# Substitutions in a minibinder against a DUF1643 domain-containing protein

The surface covered by the binder combined hydrophobic side chains from the target's strands, one face of a helix, and a rim of largely polar loops. The target was a DUF1643 domain-containing protein from a marine sediment metagenome, and the binder was a 66-residue helical miniprotein.

Target sequence: MLSQFNGAVMDSERRHRFLLWRFWNEAPRMLFIGLNPSTANELMDDPTIRRLCGFAQEWGYGGLYACNLYSQVTPYPKELLPETRNHGANTPAIQMAVKLVVLTVCGWGDGIKDVPEGDSRARAVYDMLDSPMCWGLTASGNPKHPLYLPGDTELVEFERDMIQKGSG

Starting binder: MELEELLPYFEFAAVIAKDDPEDAEDIGKSIFEALYKMVEDDEELKKLVAKYEKEVKEKIEKKKKQ

This is the structural model for those sequences.
Amino acid sequence: MLSQFNGAVMDSERRHRFLLWRFWNEAPRMLFIGLNPSTANELMDDPTIRRLCGFAQEWGYGGLYACNLYSQVTPYPKELLPETRNHGANTPAIQMAVKLVVLTVCGWGDGIKDVPEGDSRARAVYDMLDSPMCWGLTASGNPKHPLYLPGDTELVEFERDMIQKGSG
Amino acid sequence: MELEELLPYFEFAAVIAKDDPEDAEDIGKSIFEALYKMVEDDEELKKLVAKYEKEVKEKIEKKKKQ
């Protein structure tokens, strides 16, 4: 199927985004796992989504799915509080997206350091993924966020034992 | 669009329908709006999406009534 289809699954108050997609042809699709959604939705890209589409197109994929460790829409990781950061539908959305793609790339960056128990969530999500990749690791051991990377940055395997132990 | 690409979305809707009926109704609207757009040019797939949407709505209504 050739598709110009763009979309997202969100709650009605748009405080949570569970899934975002951009399709441009019938080639296989990839999944990106970030920290949490920002401003992109079914109608509008943000800089991260535009960068991801650029990578995916250069690599020859036909589309992009985006999910996140946390579903809460905010530009500020410090706002990801335990009470509000993750809607219960987020994990099922990730599990669904994994079935739709041939490549999964993680890139939540160091923003996770501001999130209590972030390493535990990262490990839980990692265990849902099929042989995930990343653009390398930060000094703290987190998969690099793609926004500031050169377009020819190559993917490497993202191994579970590189995720630091959570504080509990 | 092929049926195999729709099945994970139906499963997603079914999973959330088992838990909280207000969440399921809320997020289900977003899921099925997306599905209808994906299949808008295929009359047989539209009928299938409508069938699953009806089943999800019935499950949600049962949960609301307890």

All structures and outcomes here came from computational prediction, not from an assay. Each design made substitutions in the template, meaning the best binder so far, and was compared with it.

## Design 1: Glu11Tyr/Phe12Val/Asp23Tyr

Following Glu11Tyr/Phe12Val/Asp23Tyr, the binder was predicted to bind far less tightly. In the template, Glu11 formed a salt bridge with target Lys99, Phe12 lay against target Pro92, Ala93 and Met96, and Asp23 met target His87. The variant could not be placed reliably. Losing a charge pair or a large ring could have hurt, but the effects were inseparable.

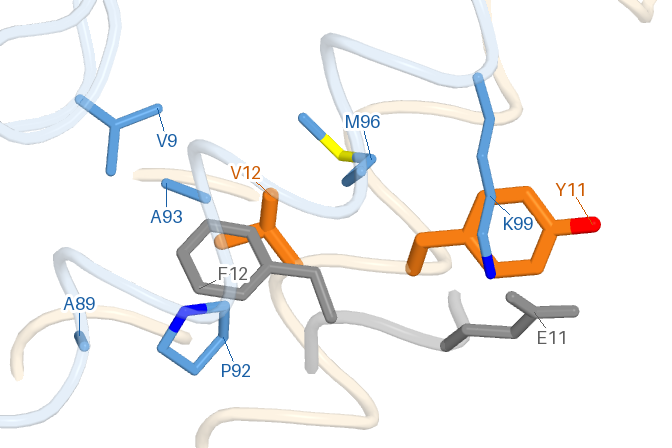
Phe12Val and Glu11Tyr near target Pro92, Ala93, Met96 and Lys99, with old side chains gray, new ones orange and target residues blue. Dashes in these pictures mark polar contacts in a single prediction; the description keeps to bonds found in a majority of the models.

## Design 2: Glu11Asp/Asp23Asn/Lys37Tyr

Glu11Asp/Asp23Asn/Lys37Tyr was worth a look because it impaired predicted binding. The shorter Asp11 lost the bridge to target Lys99 and only grazed target Met96. Asn23 still met target His87, while position 37 made no lasting contact. The binder also shifted, so no single cause stood out.

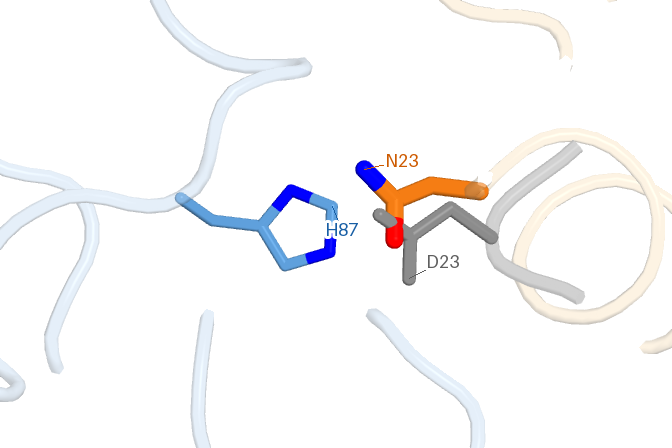
Asp23Asn beside target His87.

## Design 3: Pro8Ile/Val56Ile/Glu61Lys

For the modelled complex, Pro8Ile/Val56Ile/Glu61Lys was an affinity-reducing change. In the first helix, Ile8 kept proline's contacts with target Met96 and Leu100 and added Lys99, but binder Tyr9 lost target Leu19. Positions 56 and 61, in the third helix, stayed off the interface. The contacts did not settle which substitution mattered.

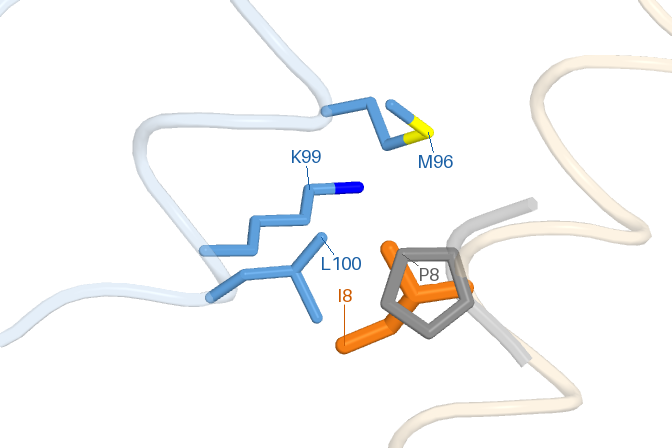
Pro8Ile with target Met96, Lys99 and Leu100.

## Design 4: Asp26Leu

Upon Asp26Leu, the complex was predicted to form less readily. Asp26, in the second helix, sat near the like charge of target Asp11 but hydrogen-bonded to both the side chain and backbone of target Ser12. Leucine merely rested against Ser12. Those bonds were probably worth more than relief from the repulsion.

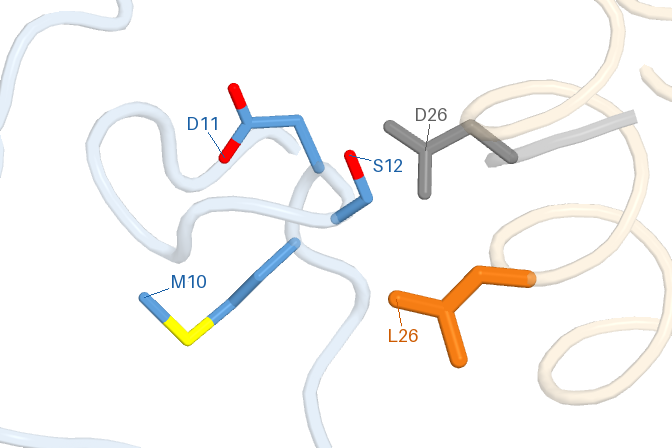
Asp26Leu beside target Met10, Asp11 and Ser12.

## Design 5: Ser30Ala/Lys37Glu/Met38Ile

With Ser30Ala/Lys37Glu/Met38Ile, the binder was expected to hold the target far less tightly. Ser30 had touched target Val9 and hydrogen-bonded to the backbone of target Met10, Met38 had covered target Phe5 and Trp21, and Lys37 had no consistent partner. No dependable binding position emerged, leaving the cause open.

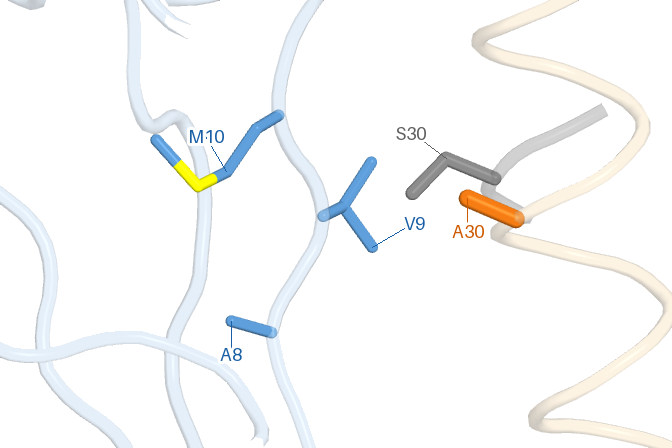
Ser30Ala near target Ala8, Val9 and Met10.

## Design 6: Ile27Phe

Ile27Phe deserved a look because it severely impaired predicted binding. Ile27, in the second helix, had nestled against target Phe18, whereas the variant found no reliable placement. Both side chains are hydrophobic, so the larger, rigid ring probably did not fit.

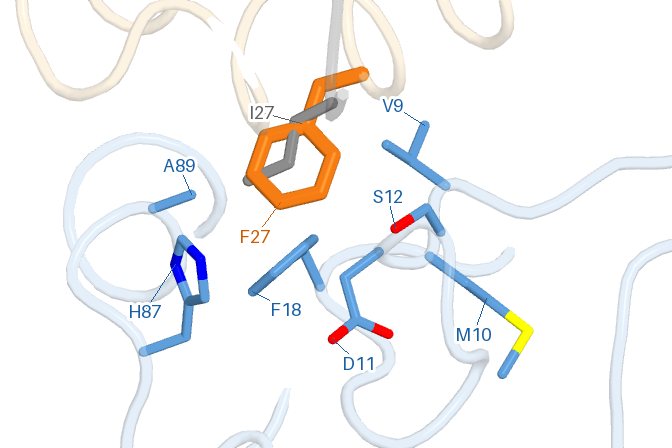
Ile27Phe near target Val9, Phe18 and His87.

## Design 7: Ser30Ala

Ser30Ala alone was computed to be a strongly affinity-reducing change. Without a hydroxyl, Ala30 lost the hydrogen bond to the target's Met10 backbone and hardly reached Val9 or Met10. Covering a polar backbone group without pairing it is costly, which may explain the loss. This substitution could by itself have accounted for design 5.

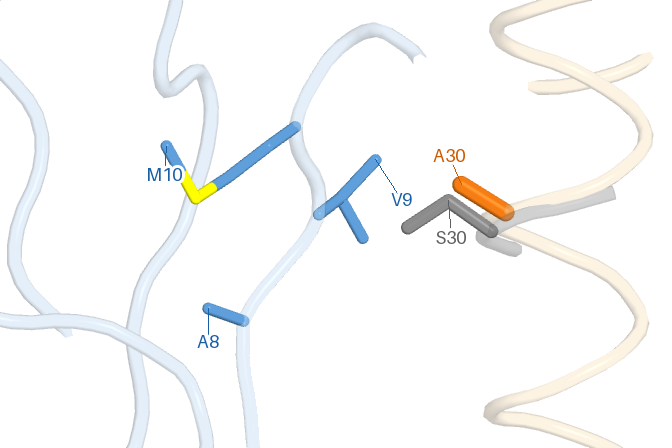
Ser30Ala alone, beside target Ala8, Val9 and Met10.

## Design 8: Ala34Arg

Upon Ala34Arg, the modelled complex formed far more readily. Ala34, in the second helix, had touched target Trp21, while the long arginine lay against Glu42 in a target loop. Their opposite charges may have helped, although no salt bridge appeared.

The whole binder shifted too. Its Pro8 moved from target Met96 and Leu100 to Trp21, and its Glu5 traded a salt bridge with target Arg29 for packing against Phe5. The gain may have owed much to this new seating. This design became the template.

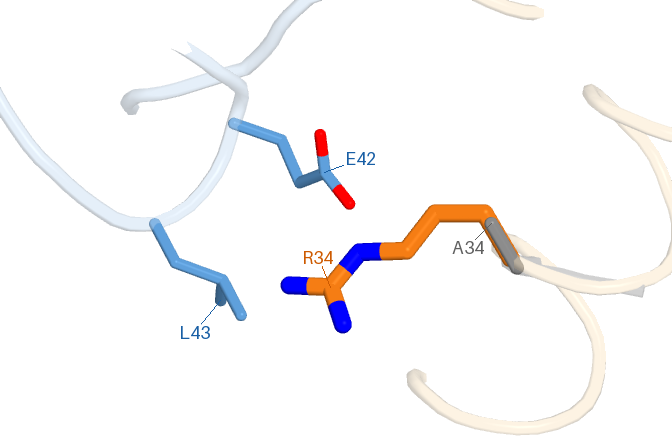
Ala34Arg near target Glu42 and Leu43, with the old binder laid onto the new pose.

## Design 9: Pro8Thr

Following Pro8Thr, the binder was predicted to bind far less tightly. Pro8 now sat against target Trp21 and Phe23. Threonine kept Trp21 and hydrogen-bonded to target Tyr65, but lost Phe23, and binder Ser30 lost its bond to target Met10. Proline's compact ring apparently suited this aromatic patch better.

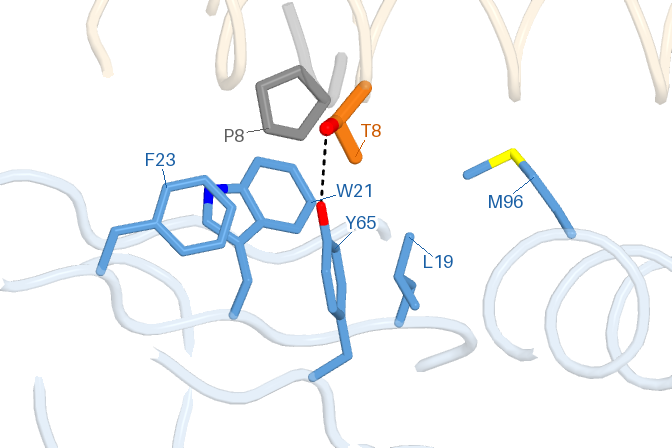
Pro8Thr among target Trp21, Phe23 and Tyr65.

## Design 10: Arg34Ile

Arg34Ile merited a look because it weakened predicted binding. Isoleucine gave up target Glu42 for Phe5 and Trp21, and the binder adopted a different pose. Alanine had also touched Trp21, suggesting that reaching the acidic loop served this position better than hydrophobic packing.

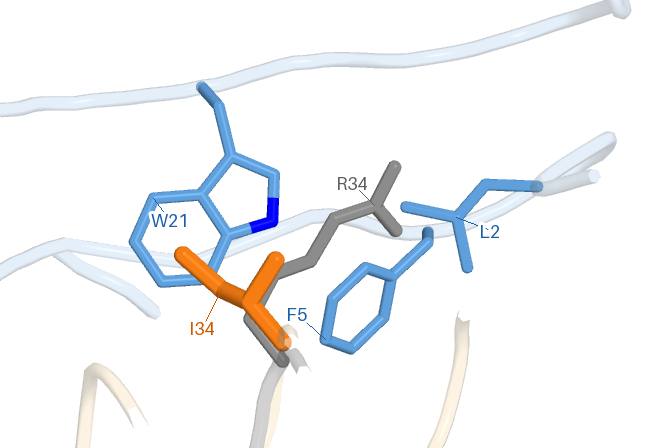
Arg34Ile near target Leu2, Phe5 and Trp21, with the old binder laid onto the new pose.

## Design 11: Glu5Ser/Glu11Gln/Phe12Tyr

For the modelled complex, Glu5Ser/Glu11Gln/Phe12Tyr was an affinity-enhancing change. Ser5 kept the contact with target Phe5 and added a hydrogen bond to target Gln4. Gln11 only brushed target Met96 and Leu100, where glutamate had packed. Tyr12 preserved the ring's contacts with target Val9, Phe18, Ala93 and Met96 and gained a hydrogen bond to the Ala89 backbone.

Either new bond could have helped, but neither was tested alone. All three first-helix substitutions joined Arg34 in the template.

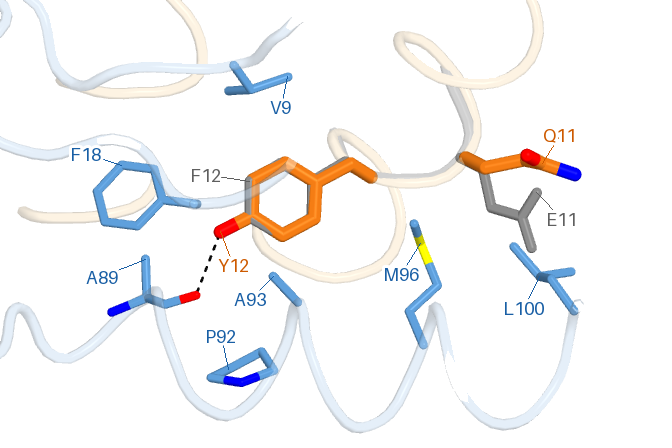
Phe12Tyr and Glu11Gln near target Val9, Phe18, Ala89, Met96 and Leu100.

## Design 12: Pro8Thr

Upon Pro8Thr in the updated template, the complex was predicted to form less readily. Threonine again kept target Trp21 and lost Phe23, this time without bonding to Tyr65. The penalty was smaller than in design 9, but again pointed to proline's shape or rigidity.

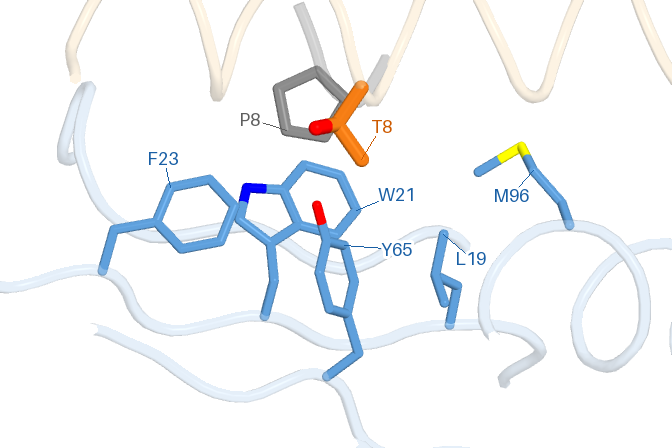
Pro8Thr near target Leu19, Trp21 and Phe23.

## Design 13: Tyr9Trp

After Tyr9Trp, the binder was expected to bind much less tightly. Tyr9, in the first helix, had packed against target Val9 and Trp21. Tryptophan kept Trp21 but exchanged Val9 for Leu19, Met96 and Leu100. The binder shifted, and its Glu2 and Ser5 lost target Phe5, so the extra bulk probably unseated it.

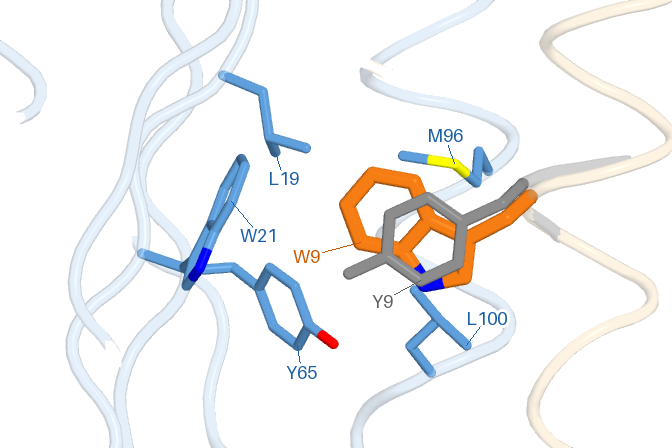
Tyr9Trp among target Leu19, Trp21, Met96 and Leu100, with the old binder laid onto the new pose.

## Design 14: Glu2Leu

Glu2Leu was worth examining because it greatly impaired predicted binding. Glu2, in the N-terminal loop, had touched target Gln4 and Phe5 and made a backbone hydrogen bond to Gln4. Leucine kept only Phe5. The binder shifted, its Pro8 returning from target Trp21 to Met96 and Leu100, possibly because a hydrophobic side chain here favored another seating.

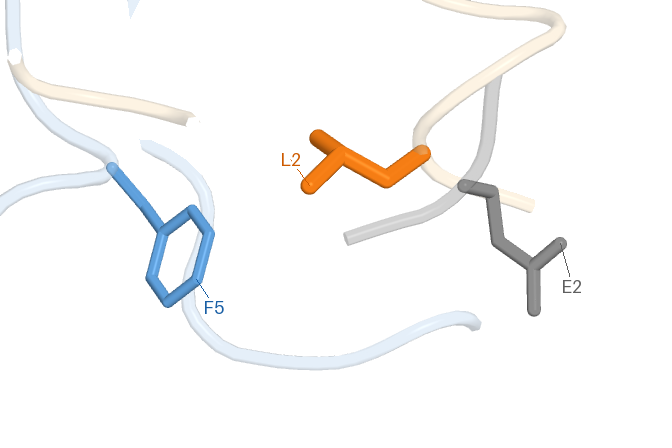
Glu2Leu beside target Phe5, with the old binder laid onto the new pose.

## Design 15: Tyr9Thr

In the predicted complex, Tyr9Thr was a sharply affinity-reducing change. Threonine lost target Val9 and scarcely reached Trp21, probably leaving unfilled the space the ring had occupied. Together with design 13, this suggested a narrow size preference.

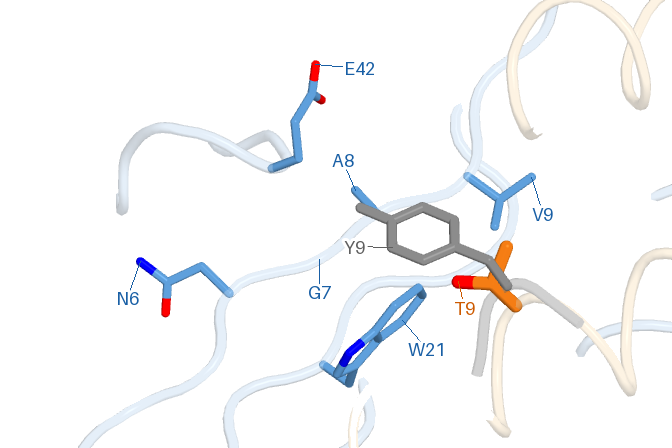
Tyr9Thr near target Val9 and Trp21.

## Design 16: Asp19Glu/Asp20Ala/Asp23Asn

Upon Asp19Glu/Asp20Ala/Asp23Asn, the modelled complex formed about as readily. In the loop after the first helix, Glu19 firmed up a glancing contact with target Pro92, and Ala20 newly grazed target Gly88 and Pro92. Asn23 kept target His87 and added Gly88. This edge seemed tolerant, and the template was retained.

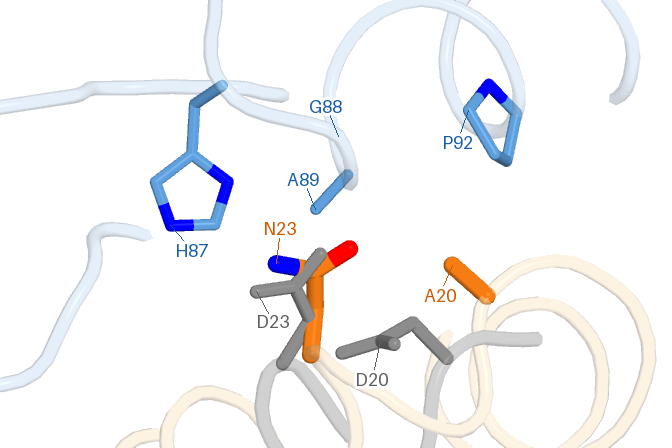
Asp23Asn and Asp20Ala near target His87, Gly88 and Pro92.

## Design 17: Glu2Gln

Following Glu2Gln, the binder was predicted to bind about as tightly as the template, which stayed in place. Like leucine, glutamine kept target Phe5 and lost Gln4, so that lost hydrogen bond could hardly explain design 14. Polarity seemed to matter here more than charge.

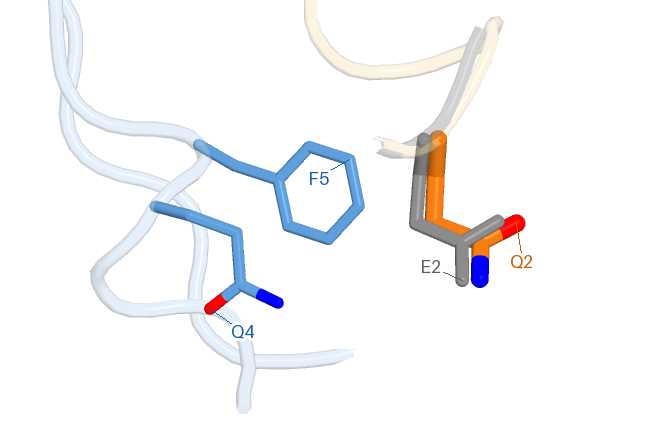
Glu2Gln beside target Gln4 and Phe5.

## The best design

Design 11 was the best overall, carrying Glu5Ser/Glu11Gln/Phe12Tyr/Ala34Arg. Its interface was modelled with confidence, and its predicted binding was far better than the starting binder's.

Final binder: MELESLLPYFQYAAVIAKDDPEDAEDIGKSIFERLYKMVEDDEELKKLVAKYEKEVKEKIEKKKKQ

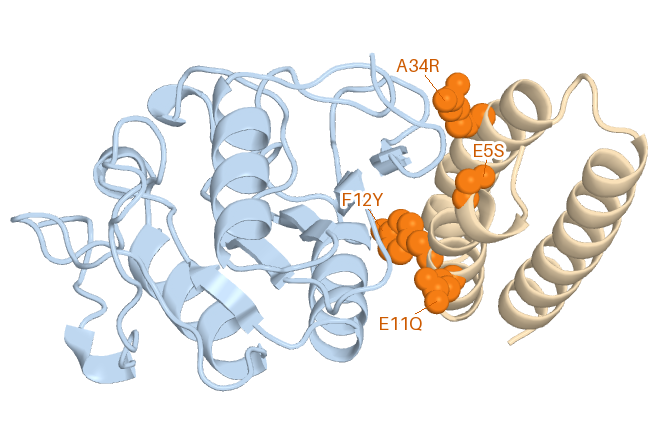
The final complex, with the target pale blue, the binder pale orange and side chains that differ from the start as orange spheres.

## What this target wants from a binder

The predictions favored closely sized side chains over the hydrophobic center. On the binder, these were Pro8 against target Trp21 and Phe23, Tyr9 against target Val9 and Trp21, and Ile27 against target Phe18. Tyr12 bridged the target's strands and helix, although its benefit was seen only alongside Ser5 and Gln11.

Around that center, they favored polar partners: binder Ser30 for the target's Met10 backbone, Asp26 for target Ser12, Arg34 for target Glu42, and glutamate or glutamine at position 2. Binder positions 19, 20 and 23 tolerated modest changes made together.

They argued against extra bulk at binder positions 9 and 27, a small side chain at 9, threonine at 8, and hydrophobic replacements at 2, 26, 30 and 34.